# Reshaping a minibinder for a Niastella DUF3805 protein

The target is a DUF3805 domain-containing protein from Niastella.

Target sequence: MISFLVPYLFIVLNHLNINNVPMNEFELPKTWTKDFTITYSFSTTKFKFSYDSCIYTIQPGISVPQTGVFAMTDPDRTEILKMMHELKVNTIKSKKTIAAVSDGWEKSLHFGVYVIEAGTSYTMSDTHKEIFSNACEYLHGFVLMKRSKTK

Starting binder: MPRRRRRRRRRRRRRLRELEEMKQIFRYYALAFKRKDLKGEDFEKEFEEIYDDIKPILEDEDLSDDELEERREEILERLEDLRRERRRRRRR

The predicted pose of the binder on its target:
């Protein structure tokens, strides 16, 4: 009887040891609800994909940052969410390192309240780096494609 | 400062921004096609043909603004047509 208490406490303590922000794999929603957002941030480039609109700031090359907005349609929401599912962005593990110091770069992706951060101060496997990079490039190109259609 | 030199610098900067924007849009379509369908060779081959056509346009500083815009629209239409064909095949 006593031998069963030690494994149970060990399992419970391991599950309760979340003070280092251990992230379960979050679940991407099956459909884009009105509360759901995807946010991208890298330097002055920022996107916020909401149910009805995407608000963006881009800085092409050495020019002044440009801000704009486009409507999010049902096809747009479906396409983006499907791509994030296919890329498996919910599997990315990123951990801030103590060894990192002041220089470098930082990008973030928010899927609702779930945050993925990458950069010189973060450790991420090569597989997860590829997933994160592909997600960022897809969202960036999506915004630019939408912007080019309104010229 | 001479107006001719200043206008040439501004036109060159605008061209570089437009070319970089097209490269980013191209990467969006490239990522959308990375997954192979049943016989993904068809889509990858057409994608590579479009890339081969777009590359010299992106590098040609002699194109007028109107010519560049026309070429951009043609390339975007080709990319969108290829994406629609891929979606049609996947829905089957």
């Amino acid at each position: 009887m006593i031998s069963f208490l030690v494994p149970y406490l060990f399992i419970v303590l391991n599950h309760l040891n979340i003070n280092n922000v251990p992230m379960n794999e979050f679940e991407l929603p099956k459909t884009w609800t009105k509360d759901f957002t995807i946010t991208y941030s890298f330097s002055t480039t920022k996107f916020k994909f909401s149910y009805d609109s995407c608000i963006y700031t881009i800085q092409p090359g050495i020019s002044v940052p440009q801000t704009g907005v486009f409507a999010m349609t049902d096809p747009d929401r479906t396409e983006i969410l499907k791509m994030m599912h296919e890329l498996k962005v919910n599997t990315i593990k990123s951990k801030k390192t103590i060894a990192a110091v002041s220089d470098g770069w930082e990008k973030s992706l928010h899927f609702g309240v779930y945050v993925i951060e990458a950069g010189t101060s973060y450790t991420m496997s090569d597989t997860h780096k590829e997933i994160f990079s592909n997600a960022c490039e897809y969202l960036h190109g999506f915004v630019l494609m939408k912007r080019s259609k309104t010229k | 400062m001479p107006r001719r030199r200043r206008r040439r610098r501004r036109r060159r900067r605008r061209r570089l921004r437009e070319l970089e924007e097209m490269k980013q849009i191209f990467r969006y379509y490239a990522l959308a096609f990375k997954r192979k369908d049943l016989k993904g060779e068809d889509f990858e081959k057409e994608f590579e043909e479009i890339y081969d056509d777009i590359k010299p346009i992106l590098e040609d500083e002699d194109l007028s603004d109107d010519e560049l815009e026309e070429r951009r629209e043609e390339i975007l239409e080709r990319l969108e047509d290829l994406r629609r064909e891929r979606r049609r095949r996947r829905r089957r």

All structures and effects on binding described here are computed, not measured.

## The binder's first helix and nearby position 35

The first variant, E21S, is disfavored by the calculation relative to the starting binder. Glu21, in the binder's first helix, rests against the target's Leu144 and forms a salt bridge with its Arg147. Serine is short and uncharged, and the variant has no reliably modelled binding pose.

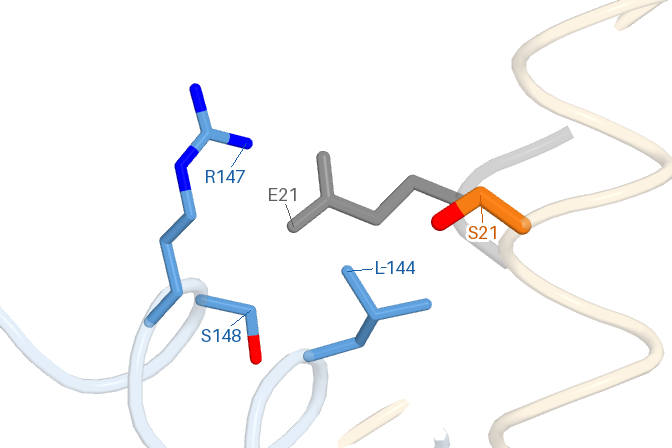
E21S, with the old side chain in gray, the new one in orange, and target residues Leu144, Arg147 and Ser148 in blue. The close-ups each come from a single predicted structure, whose polar contacts are dashed; only those that persist from model to model count as bonds in the text.

The calculation strongly disfavors E18N+Y28L+L76V. The binder's Tyr28 hydrogen-bonds to target Glu79 and lies across Tyr138, Gly141, Phe142 and Met145, whereas binder Glu18 has no lasting contact and Leu76 only grazes target Ser148. No convincing complex emerges. Losing the broad aromatic ring is a plausible cause, although the three changes cannot be separated.

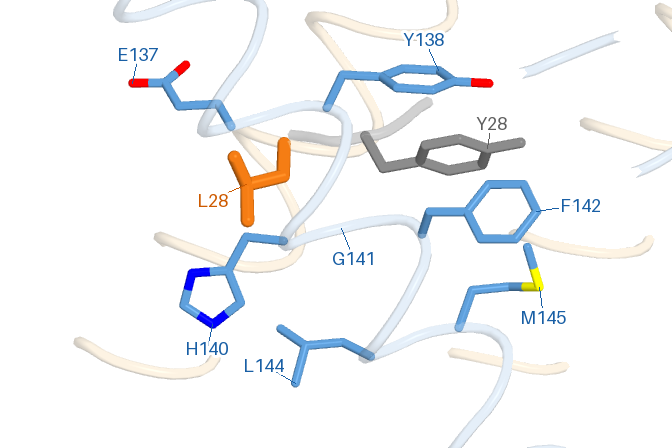
Y28L among target residues including Tyr138, Gly141, Phe142 and Met145.

R35A is favored and becomes the current lead. In the binder's second helix, Arg35 leans on target Glu86 and pairs with its charge; alanine instead touches target Met83. A small nonpolar group beside methionine may suit this spot better than a long, flexible side chain, even at the price of a salt bridge.

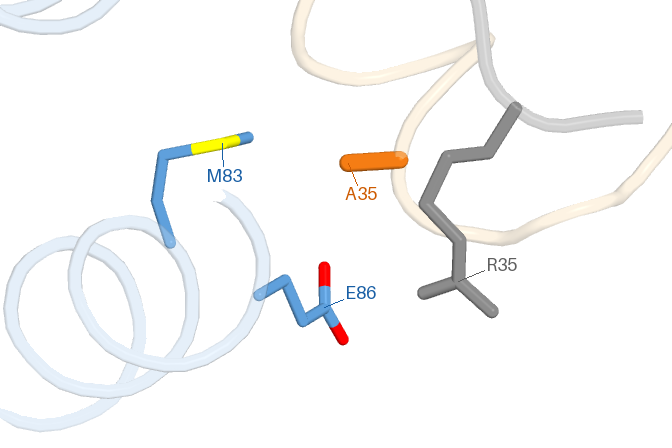
R35A beside the target's Met83 and Glu86.

## Around the target's Tyr138, Leu144 and Met145

Y28F+Y29L+L76F is heavily disfavored against the current lead. Phenylalanine at binder position 28 keeps the ring but lacks the hydroxyl that bonds to target Glu79. The binder's Tyr29 and Leu76 only brush target Met145 and Ser148, respectively. The variant cannot be placed with confidence, and no single change can be blamed.

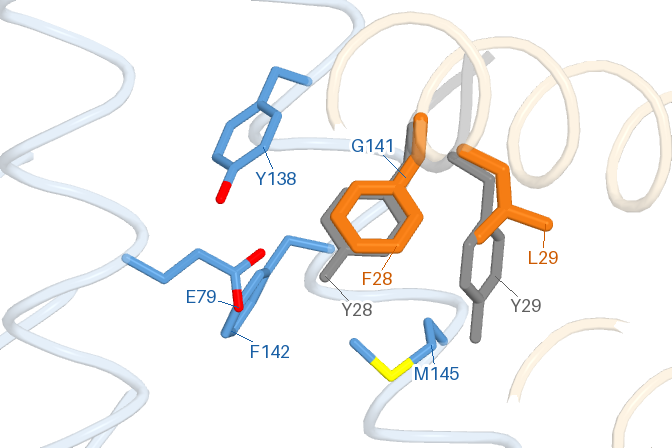
Y28F and Y29L overlaid on the earlier pose, near target Glu79, Tyr138 and Met145.

R13T+Q24N+Y28F is also strongly disfavored. Binder Arg13 has no persistent contact here, but Gln24 lies against target His140 and Leu144. Shortening it while removing the hydroxyl of binder Tyr28 may disturb neighboring helical turns, though there is no dependable pose in which to check this.

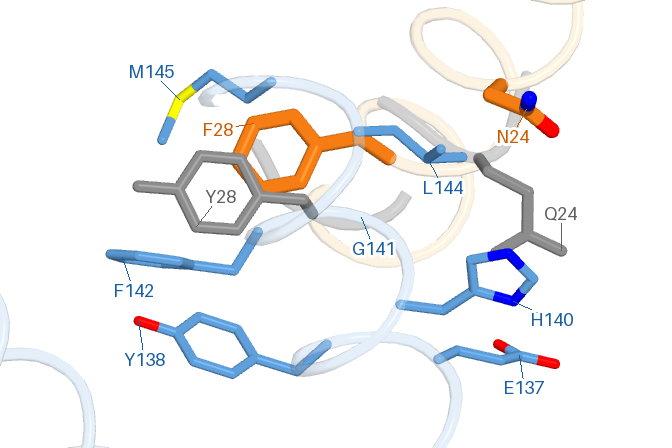
Y28F and Q24N near target Tyr138, His140, Leu144 and Met145.

On its own, L31I is disfavored by the calculation. Both side chains, in the binder's first helix, meet target Asn134, Glu137 and Tyr138. Elsewhere, binder Tyr29 gains packing against target Met145, while binder Tyr28 loses its packing against Glu79. Isoleucine branches closer to the backbone and generally suits helices less well, but the contacts offer no clear explanation.

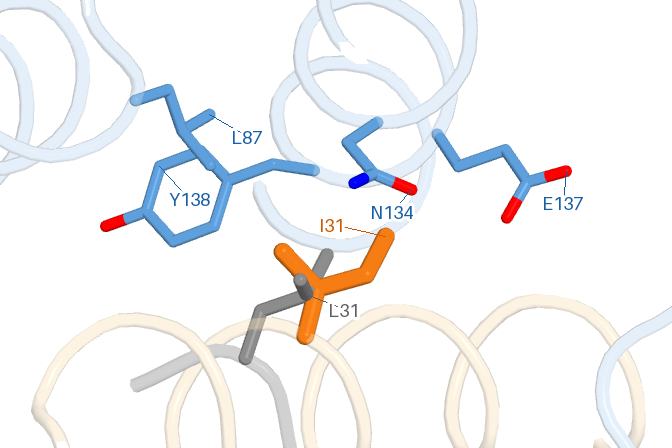
L31I with target Leu87, Asn134, Glu137 and Tyr138.

The calculation is essentially indifferent to E21D, which is not carried forward. Aspartate still touches target Leu144 but no longer bridges to Arg147. That salt bridge therefore seems dispensable, at least when the binder keeps an acidic side chain here.

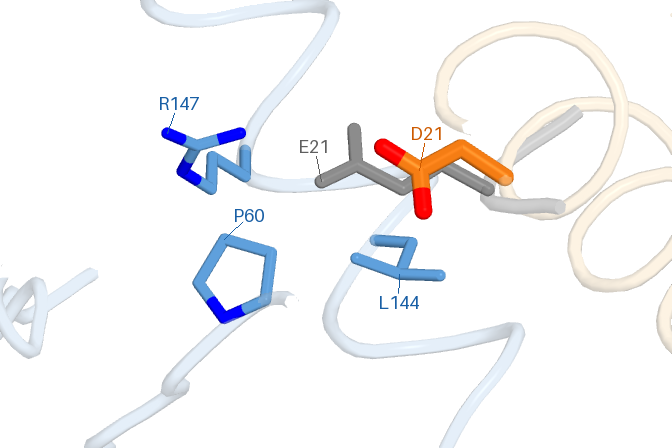
E21D near target Pro60, Leu144 and Arg147.

Q24I is favored, and it joins R35A in the current lead. Isoleucine meets the same target residues as glutamine, His140 and Leu144, so the gain may come from covering them with a hydrophobic side chain instead of a polar amide. Binder Tyr28 loses its packing against target Glu79, while binder Lys36 and Arg90 no longer sit close to target Lys82, possibly easing repulsion.

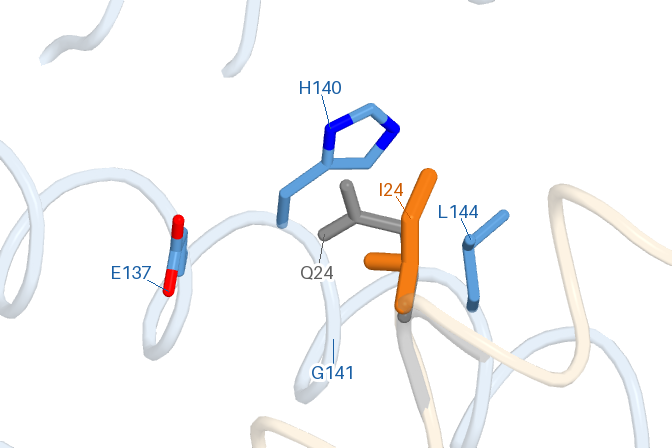
Q24I beside target Glu137, His140, Gly141 and Leu144.

R11E+E21D+L31I comes out disfavored. Binder position 11 has no stable contact before or after. Asp21 gives up the salt bridge to target Arg147, Ile31 adds a contact with target Glu137, and binder Lys36 again approaches the like charge of target Lys82. The earlier single changes make L31I a suspect, without proving it responsible here.

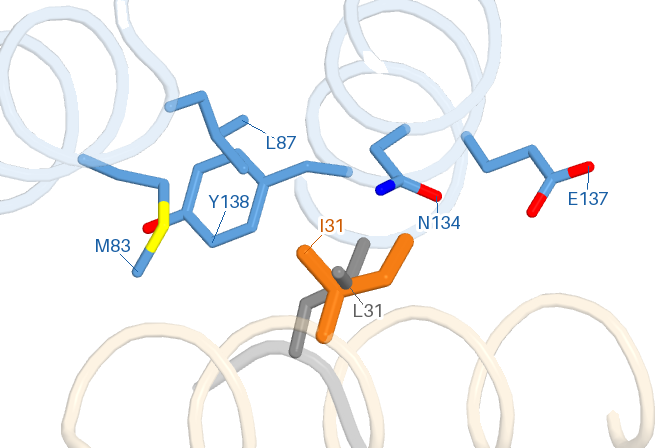
L31I amid target Met83, Leu87, Asn134, Glu137 and Tyr138.

## The target's Pro60 loop and the helix beside it

R17E is neither favored nor disfavored, so the current lead stays as it is. In the binder's first helix, glutamate preserves arginine's contact with target Pro60 and adds a hydrogen bond to Ser63. An extra hydrogen bond need not bring a net gain, perhaps because both partners must give up bonds to water.

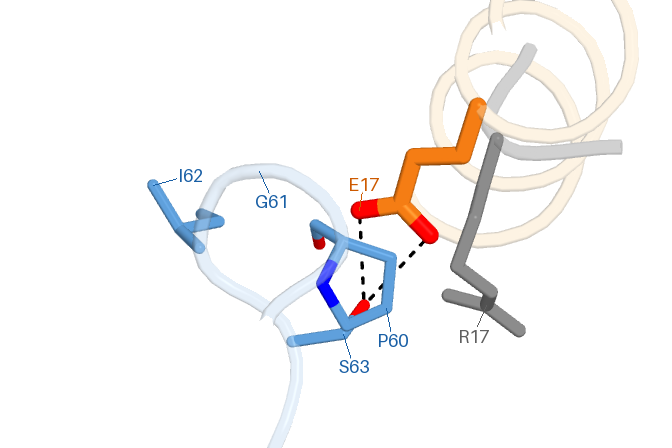
R17E alongside target Pro60, Gly61, Ile62 and Ser63.

E21V is disfavored by a wide margin. Valine removes the binder's acidic group beside target Leu144 and Arg147, and no trustworthy pose remains. Taken with serine and aspartate, this suggests that negative charge matters here more than hydrophobic surface, even without a direct salt bridge.

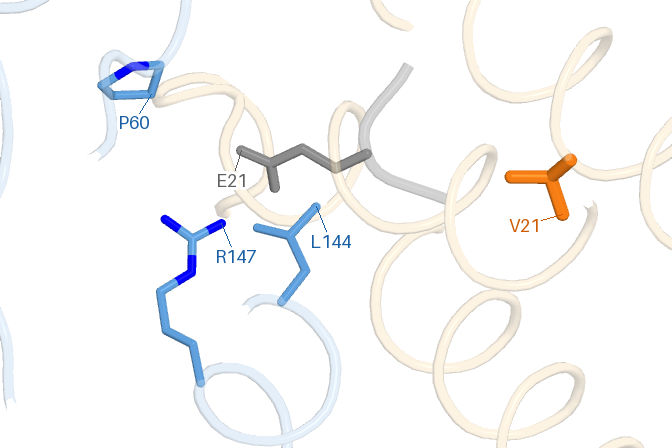
E21V superimposed on the earlier pose, with target Pro60, Leu144 and Arg147.

The calculation likewise strongly disfavors E21K+K34F+L76V. Lysine would put a positive charge where binder Glu21 pairs with target Arg147. Binder Lys34, in a loop, has no consistent partner, and Leu76 only skims target Ser148. Charge repulsion fits the pattern at position 21, but the pose is uncertain and the other changes may contribute.

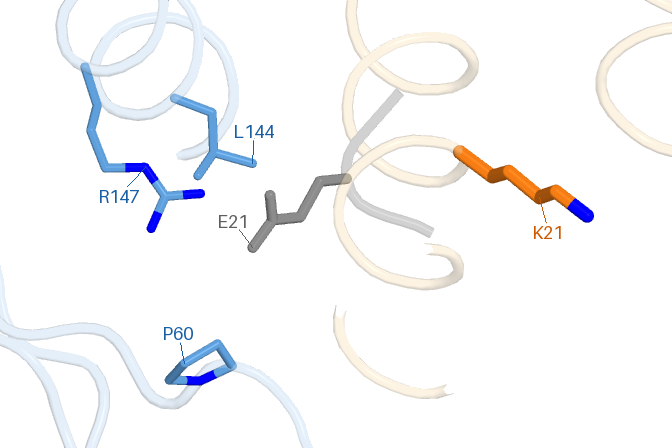
E21K placed on the earlier pose, near target Pro60, Leu144 and Arg147.

I25W, too, is sharply disfavored. The binder's Ile25 sits against target Leu144 and Met145, and with tryptophan there is no well-defined complex. The much larger ring probably cannot fit between the binder's first helix and the target's helix.

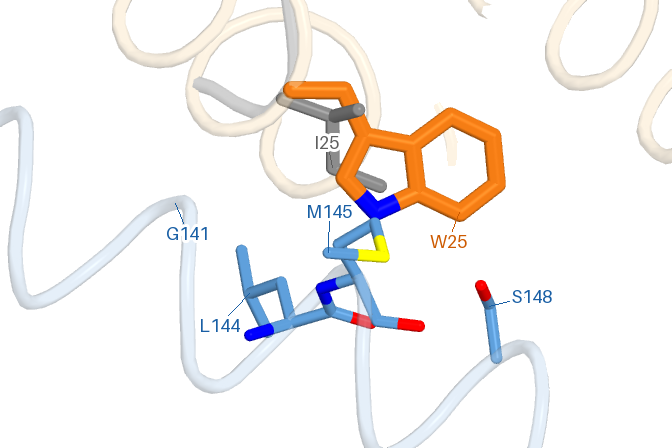
I25W laid over the earlier pose, with target Gly141, Leu144, Met145 and Ser148.

## Along the length of the binder's first helix

R17E+Y28F+L31I is disfavored by the calculation. Binder Glu17 gains the hydrogen bond to target Ser63, and Ile31 picks up target Glu137. Phe28 still covers the target's Tyr138, Gly141, Phe142 and Met145 but cannot hydrogen-bond to Glu79. Phenylalanine can thus preserve the modelled packing; the cost may lie in the missing hydroxyl, in L31I, or in the combination.

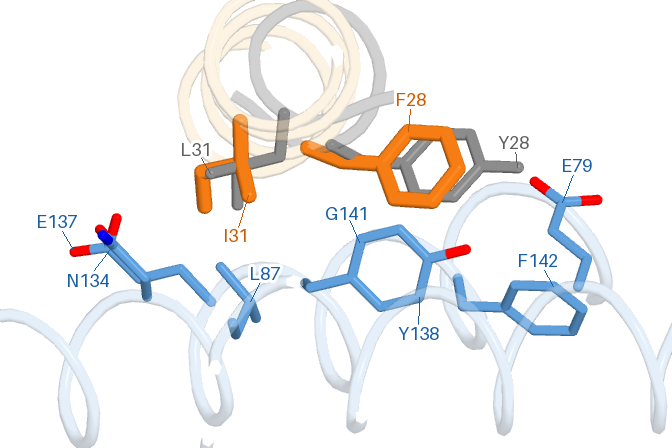
Y28F and L31I near target Glu79, Asn134, Glu137, Tyr138 and Phe142.

The calculation favors Y29F+L31I+G40D, and all three changes enter the current lead. Binder Phe29 keeps tyrosine's contact with target Met145, Ile31 adds target Glu137, and loop position 40 still has no steady partner. Glu80, in the binder's fourth helix, now touches target Met145 and forms a salt bridge with Lys149. A less polar ring may suit the methionine, but credit cannot be assigned. L31I, disfavored alone on an earlier lead, can evidently belong to a favored combination.

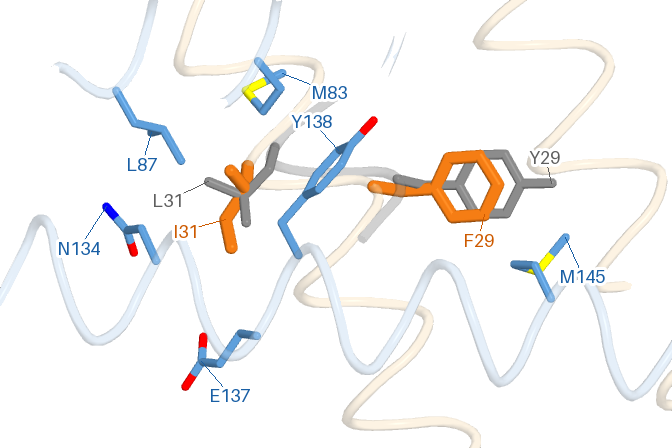
L31I and Y29F with target Asn134, Glu137, Tyr138 and Met145.

R5E+R17E+E73D is favored as well and is carried forward whole. Binder Glu17 touches target Pro60 and hydrogen-bonds to Ser63, as Arg17 also does in the lead it replaces. Binder positions 5 and 73 make no sustained contact before or after, while Arg13 newly rests on target Ile62. Replacing two arginines with glutamates might reduce repulsion within the arginine-rich first helix, but contacts at the changed positions do not explain the gain.

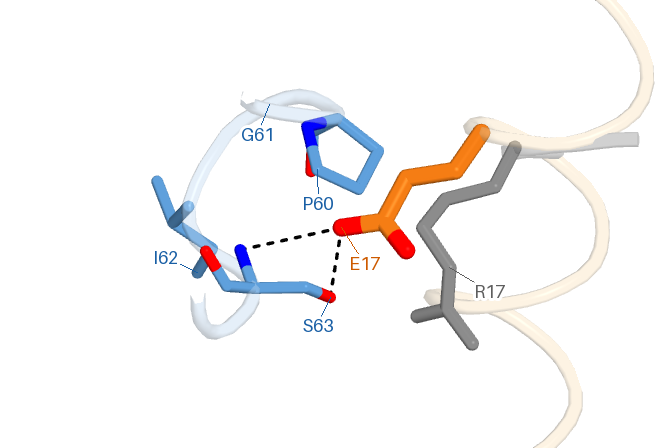
R17E next to the target's Pro60, Gly61, Ile62 and Ser63.

## The interface as a whole

The best design carries R5E+R17E+Q24I+Y29F+L31I+R35A+G40D+E73D. The calculation strongly favors it over the starting binder and models its interface with confidence.

Final binder: MPRRERRRRRRRRRRLEELEEMKIIFRYFAIAFKAKDLKDEDFEKEFEEIYDDIKPILEDEDLSDDELEERRDEILERLEDLRRERRRRRRR

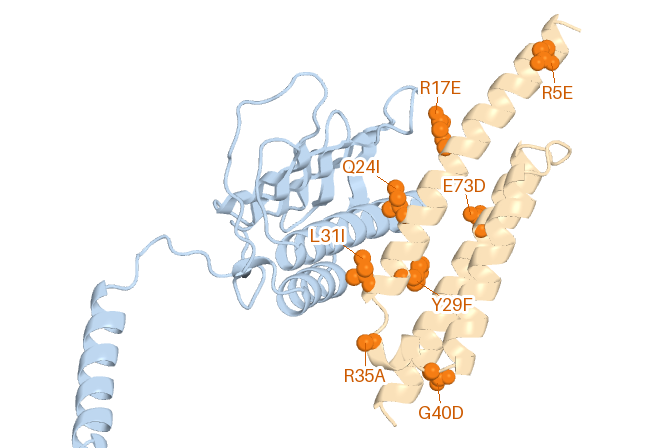
The final complex, with the target in pale blue, the binder in pale orange, and side chains that differ from the start as orange spheres.

The predictions favor a binder helix that presents a largely hydrophobic face to the target's helix from Asn134 to Met145. Binder Ile24 and Ile25 share target Leu144, Phe29 meets Met145, and Ile31 lies against Tyr138, with the choice of leucine or isoleucine at 31 depending on context. Binder Tyr28 spans the middle of this surface. Every variant replacing it is disfavored, although none changes it alone and its hydrogen bond to target Glu79 is absent from the final model.

Around this core, the favored design matches charges: binder Glu21 and Glu80 pair with target Arg147 and Lys149, binder Arg27 and Lys34 with target Glu137 and Glu86, and binder Arg83 and Arg87 with target Glu79. The predictions prefer an acidic residue at binder position 21 and alanine over arginine at 35, while accepting either arginine or glutamate at 17. They argue against removing or reversing the charge at 21, putting a side chain as bulky as tryptophan at 25, or giving up the tyrosine at 28.